User: Which surface of the target, a SiaC family regulatory phosphoprotein domain-containing protein from Bacteroidota, does this 72-residue minibinder cover?

Target: MELISLESTKKTPNVLLDPSGKIRIGGRSIPEDASKFYDNILNWVLDYCHTPSDSTIVDIELEYFNSGSAKFVMQILRELSELLTEGKDLKVNWYYEEGDDDILERGEYYSSILDLEINFIETD

Starting binder: MSFTEFWAEAERIAEELGGPEQRKILIDFWEAYLFSDEDPDDEEVMLKALEVLAESIKAGESFADRWRRVRQ

Advisor: It covers a largely helical surface, around target residues F65 to R78 and E105 to I113, using its first two helices and a loop. All structures and binding effects here are computed predictions, not experimental measurements.

User: Does W to V at position 30 of the binder improve recognition of the target?

Advisor: No, predicted recognition worsens sharply. W30, in the binder's second helix, rests against target Y109, and with valine the binder has no reliable placement. The small side chain probably cannot replace the broad aromatic surface.

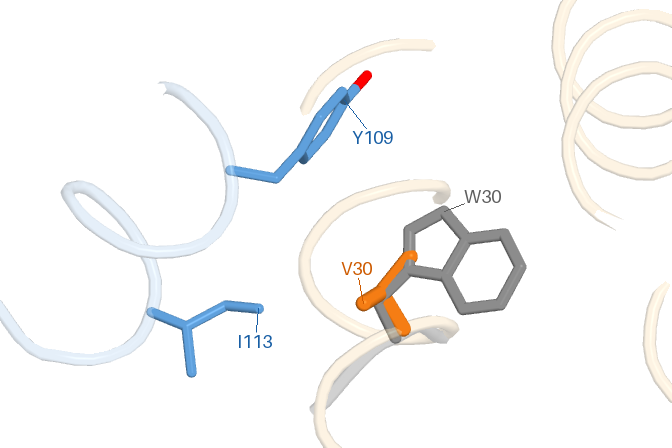
W to V at position 30, overlaid on the earlier pose, with the old side chain gray, the new one orange, and target Y109 and I113 blue. Dashes in these pictures mark polar contacts in a single prediction; some don't hold up in repeat predictions, and the text doesn't count them.

User: How does R to T at position 23 compare in affinity with the best design so far?

Advisor: It falls short in predicted affinity. R23, in the binder's second helix, hydrogen-bonds to target S112. Threonine may be too short to reach, though this design's pose is uncertain.

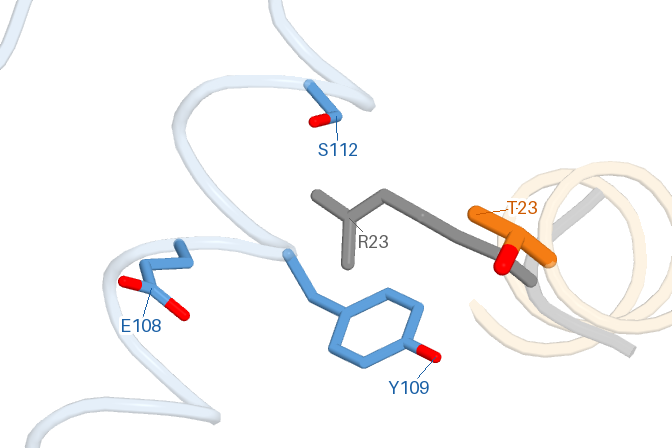
R to T at position 23, with target E108, Y109 and S112.

User: Report the expected outcome of E to H at position 11 with D to H at position 41.

Advisor: Binding is likely much impaired. Binder E11, in the first helix, lies near the similarly charged target E105, while loop residue D41 hydrogen-bonds to the target backbone at S67 and G68. Bulky histidine may spoil that backbone fit, but no clear pose emerges and neither substitution is isolated.

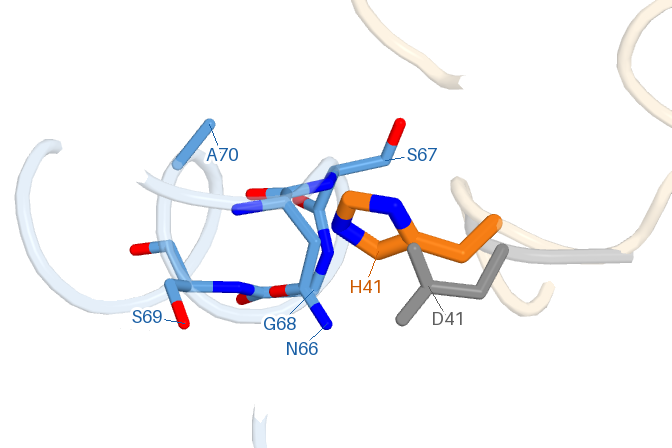
D to H at position 41, overlaid on the earlier pose near target N66, S67 and G68.

User: If I introduce E to G at position 11, what happens to binding?

Advisor: Predicted binding stays put, so the starting design remains the reference. Glycine removes the negative charge near target E105 but makes no consistent contact, and binder P40 loses its packing against target K71. Removing the repulsion alone appears insufficient.

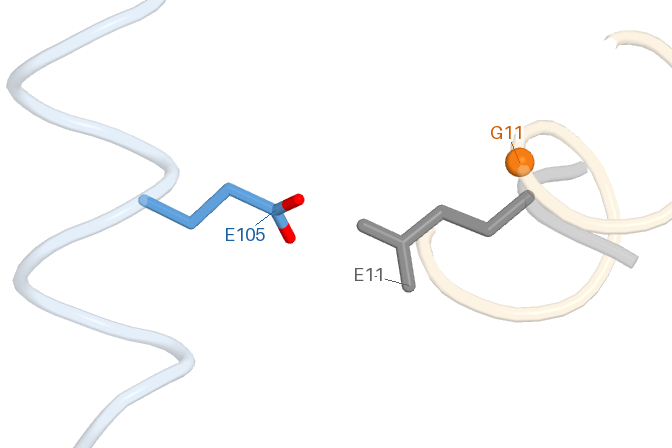
E to G at position 11, with target E105.

User: Does E to D at position 11 with R to L at position 23 improve recognition?

Advisor: No, predicted recognition is far worse, and the binder's placement is unresolved. Aspartate keeps the negative charge, and leucine's side chain cannot hydrogen-bond to target S112. The loss is consistent with the earlier threonine result, although either substitution could contribute.

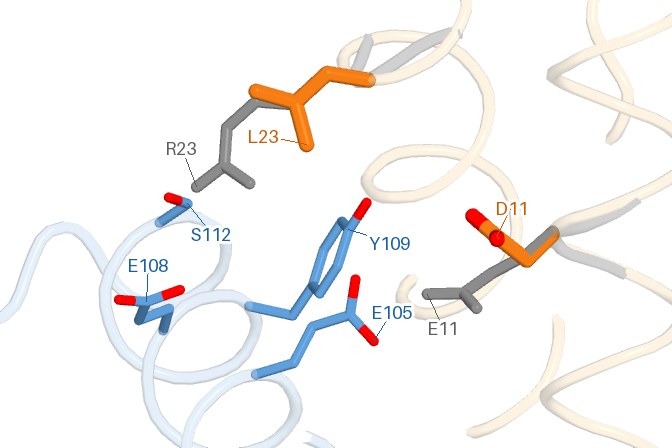
R to L at position 23 and E to D at position 11, overlaid on the earlier pose near target E105 and S112.

User: How does L to F at position 34 with D to L at position 37 compare?

Advisor: It is predicted to fall short of the best design so far. Binder L34, in the second helix, sits against target A70, while D37 in the binder's loop only grazes target K71. Without a dependable new pose, the contacts cannot say which substitution hurts.

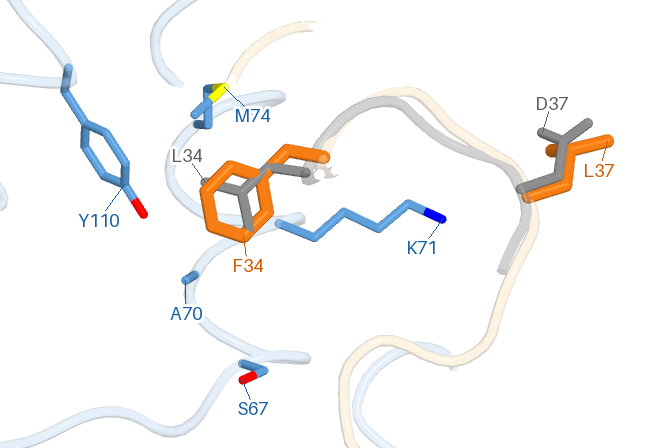
L to F at position 34 and D to L at position 37, with target A70, K71 and M74.

User: Report the expected outcome of R to G at position 23 with E to L at position 31.

Advisor: Binding is likely severely impaired, with no trustworthy pose. Beforehand, binder R23 bonds to target S112 and binder E31 leans on target I113. Glycine gives up the bonding side chain and may loosen the second helix, while leucine's share is unknown.

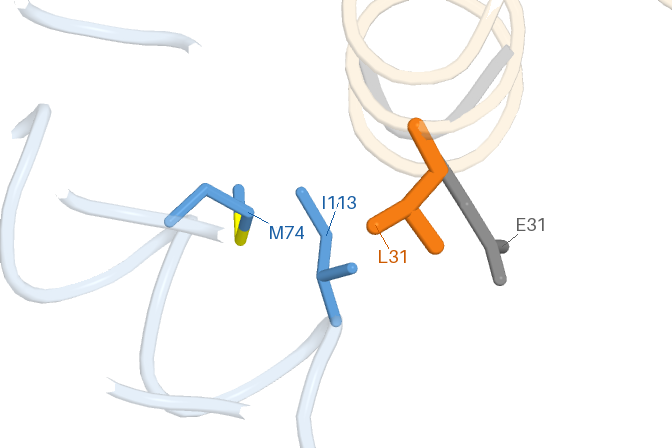
E to L at position 31, overlaid on the earlier pose near target M74 and I113.

User: What happens to binding with E to N at position 11?

Advisor: Predicted binding holds about level, and the substitution is not kept. Asparagine trades the like-charge pairing with target E105 for a hydrogen bond. That looks favorable, but a bond that competes with water may be worth little.

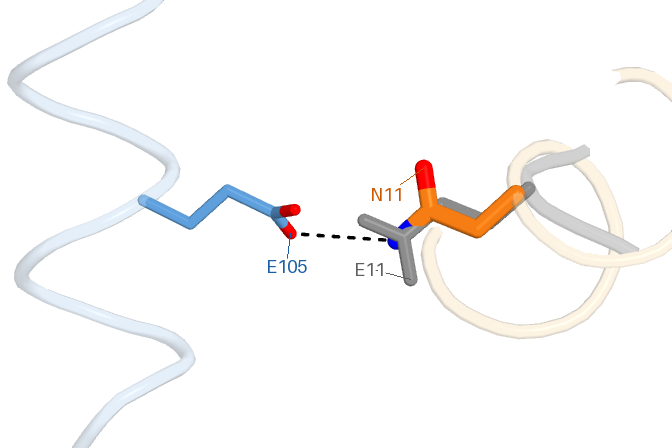
E to N at position 11, with target E105.

User: Does E to D at position 31 improve recognition?

Advisor: No, predicted recognition worsens greatly, leaving no settled pose. Binder E31 lies against target I113, and aspartate keeps its charge but is one methylene shorter. Lost reach, or aspartate's poorer fit in helices, may explain why so conservative a change costs so much.

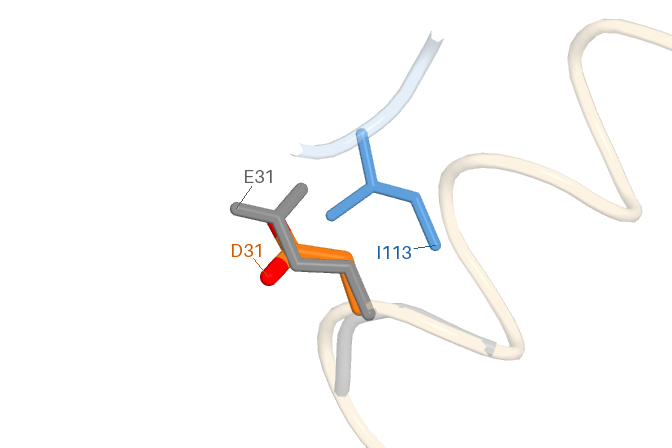
E to D at position 31, with target I113.

User: How does W to T at position 7 with E to I at position 31 compare?

Advisor: It falls far short in predicted affinity. W7, in the binder's first helix, hydrogen-bonds to target E105 and lies against R106 and Y109. Threonine could hardly span that patch, but isoleucine also alters the side chain facing target I113, and the new contacts are uncertain.

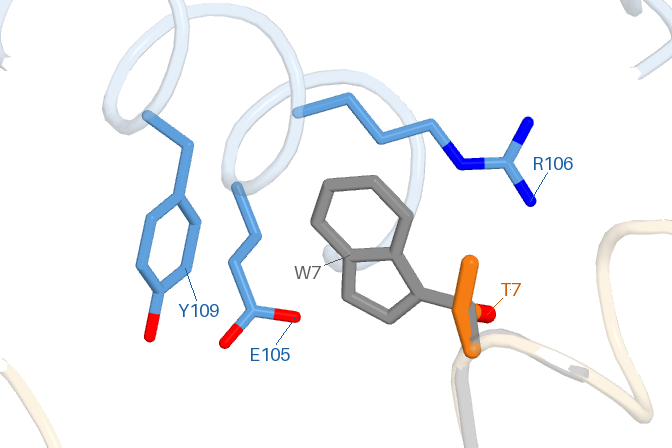
W to T at position 7, overlaid on the earlier pose near target E105, R106 and Y109.

User: Report the expected outcome of F to M at position 35.

Advisor: Binding is likely improved, making this the best design so far. At the end of the second helix, phenylalanine touches target M74, Q75 and R78, and methionine keeps M74 and R78. Binder L34 gains contact with target M74, while binder P40 loses a backbone hydrogen bond to target S67. Flexible methionine may let the helix settle more snugly.

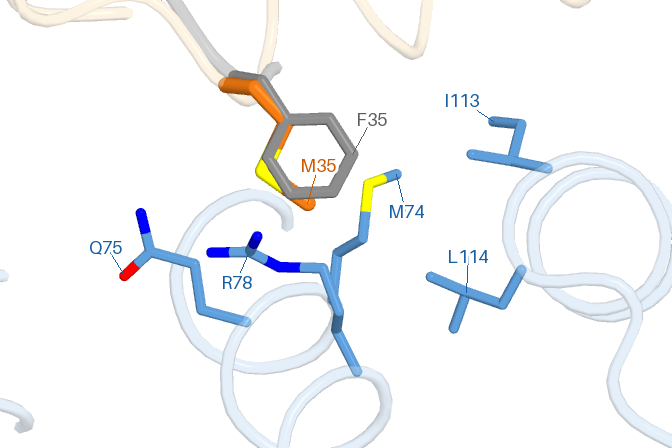
F to M at position 35, with target M74, Q75 and R78.

User: From that design, what happens with L to F at position 34 and M to E at position 35?

Advisor: Predicted binding drops steeply, and no reliable pose remains. Binder L34 and M35 both touch target M74. Placing a charge by that nonpolar side chain may be costly even with target R78 nearby, though glutamate's effect is not isolated.

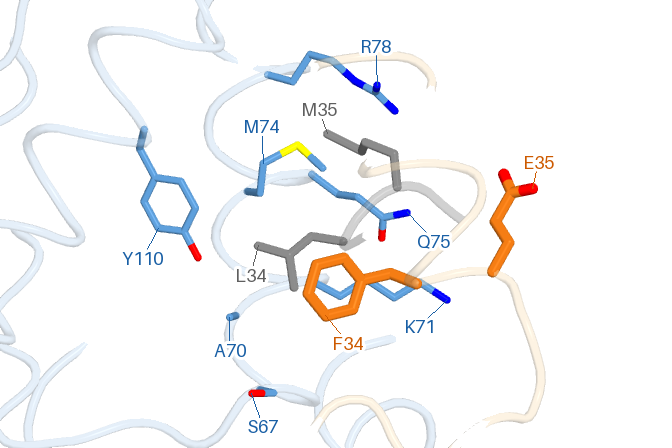
L to F at position 34 and M to E at position 35, with target A70, M74 and R78.

User: Does F to H at position 3 with D to E at position 41 improve recognition?

Advisor: No, predicted recognition is much worse. In the first helix, histidine retains contact with target N66 and R106 but loses F65, S67 and A70. Glutamate preserves the bonds to the target backbone at S67 and G68. Binder W7 also loses its bond to target E105, and binder P40 its contact with target K71. Reduced nonpolar packing at position 3 is a plausible but unproven cause.

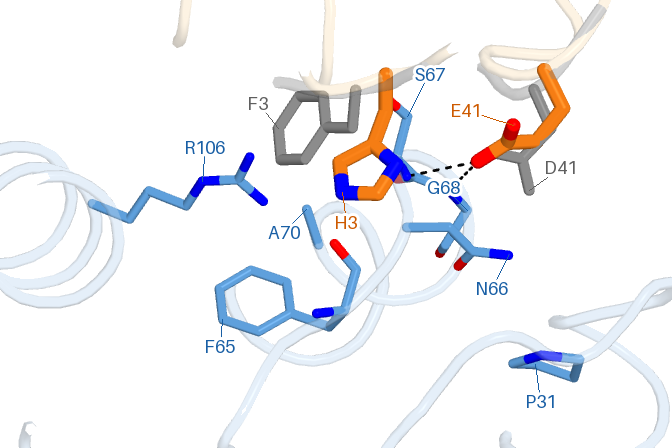
F to H at position 3 and D to E at position 41, with target F65, N66, S67, G68 and R106.

User: How does F to Y at position 3 with I to Y at position 27 compare?

Advisor: Its predicted affinity falls far below the reference. Binder F3 nestles between the target's F65 region and R106, and binder I27, in the second helix, meets target Y109, S112 and I113. Either tyrosine might crowd its site, but there is no firm pose to confirm this.

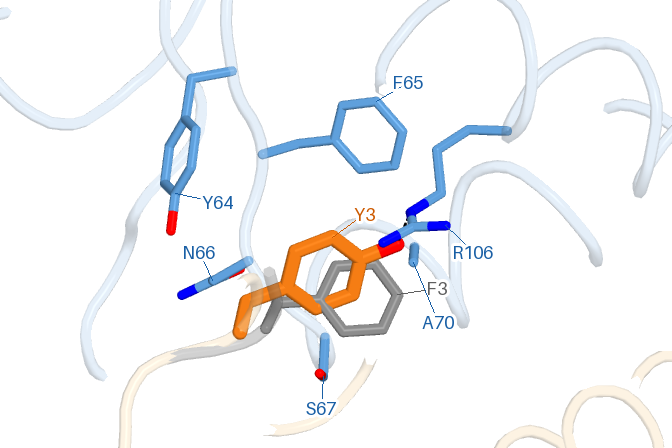
F to Y at position 3, with target F65, N66, A70 and R106.

User: Report the expected outcome of T to D at position 4 with L to F at position 34.

Advisor: Binding is likely improved, and both substitutions carry forward. In the first helix, aspartate turns a hydrogen bond with target R106 into a salt bridge and touches target Y64, despite approaching the target's acidic D102. Phenylalanine keeps leucine's contacts with target A70, K71 and M74. Binder P40 regains its backbone bond to target S67 and touches G68. The salt bridge may drive the gain, but F34, also present in two poorer designs, is never tested alone.

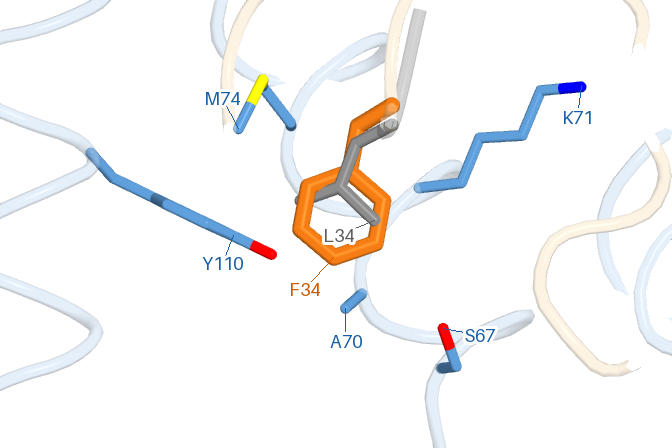
L to F at position 34, with target A70, K71 and M74.

User: What happens if I add E to R at position 11 and Y to L at position 33?

Advisor: Predicted binding increases greatly, and both are kept. Arginine replaces the repulsion from target E105 with a salt bridge, and binder W7 gains packing there, though binder P40 loses its bond to target S67. In the second helix, Y33 only brushes target S67, and leucine makes no lasting contact. Since glycine and asparagine at position 11 change little, the positive charge plausibly matters, although leucine may contribute.

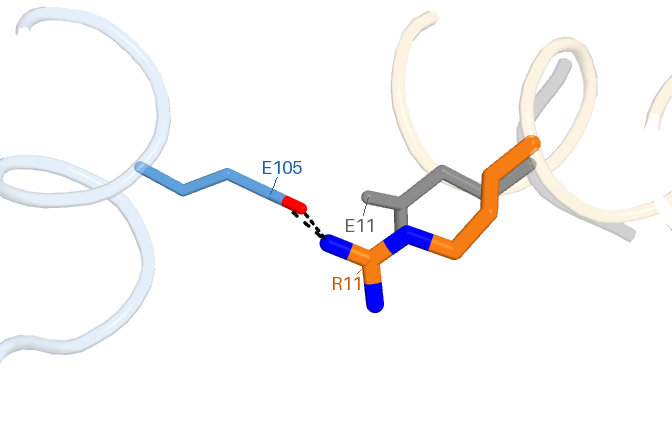
E to R at position 11, with target E105.

User: Does F to V at position 3 with F to N at position 6 improve recognition?

Advisor: No, predicted recognition deteriorates badly, with no convincing placement. Valine probably underfills the space binder F3 occupies by target F65 and A70. Binder F6 only skims target S67, so asparagine might instead disturb the binder's own packing.

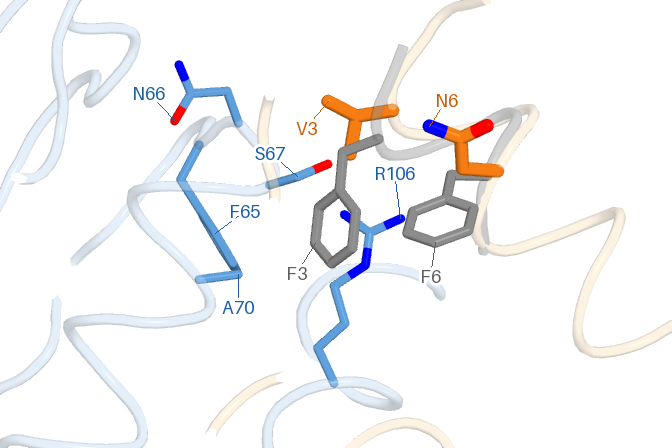
F to V at position 3 and F to N at position 6, overlaid on the earlier pose near target F65, S67 and A70.

User: Which design is best overall, and what does this target want?

Advisor: The design carrying D4, R11, L33, F34 and M35 is predicted to bind far better than the start, with a confidently modelled interface.

Final binder: MSFDEFWAEARRIAEELGGPEQRKILIDFWEALFMSDEDPDDEEVMLKALEVLAESIKAGESFADRWRRVRQ

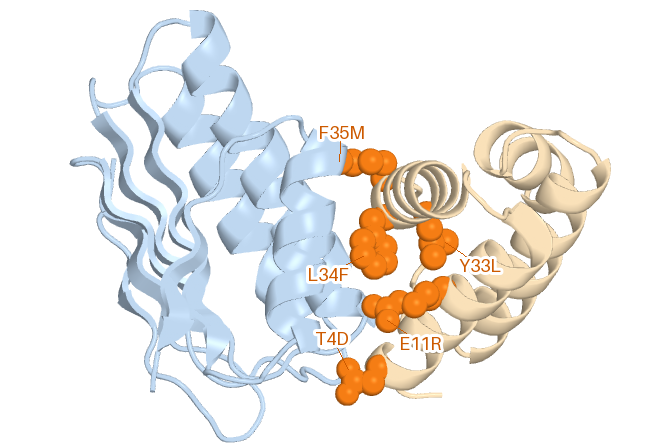
The final complex, with the target pale blue, the binder pale orange and the substituted side chains as orange spheres.

The predictions favor a nonpolar center: binder F3 against target F65 and A70, W7 against target R106 and Y109, and L26 and I27 against target Y109. Near target M74, they favor flexible M35 beside leucine or phenylalanine at position 34. They also prefer tryptophan to valine at position 30, although W30 is not among the final design's main contacts.

Around that center, they favor complementary charges, with binder D4 facing target R106 and binder R11 facing target E105, though each arrives with another substitution. They retain long side chains at binder R23 and E31 to reach target S112 and I113, and acidic D41 to bond with the target backbone at S67 and G68.

They disfavor shortening binder residues 23, 30 or 31 and, on the evidence of paired substitutions only, replacing F3, W7 or D41, enlarging I27, or putting an acid at position 35.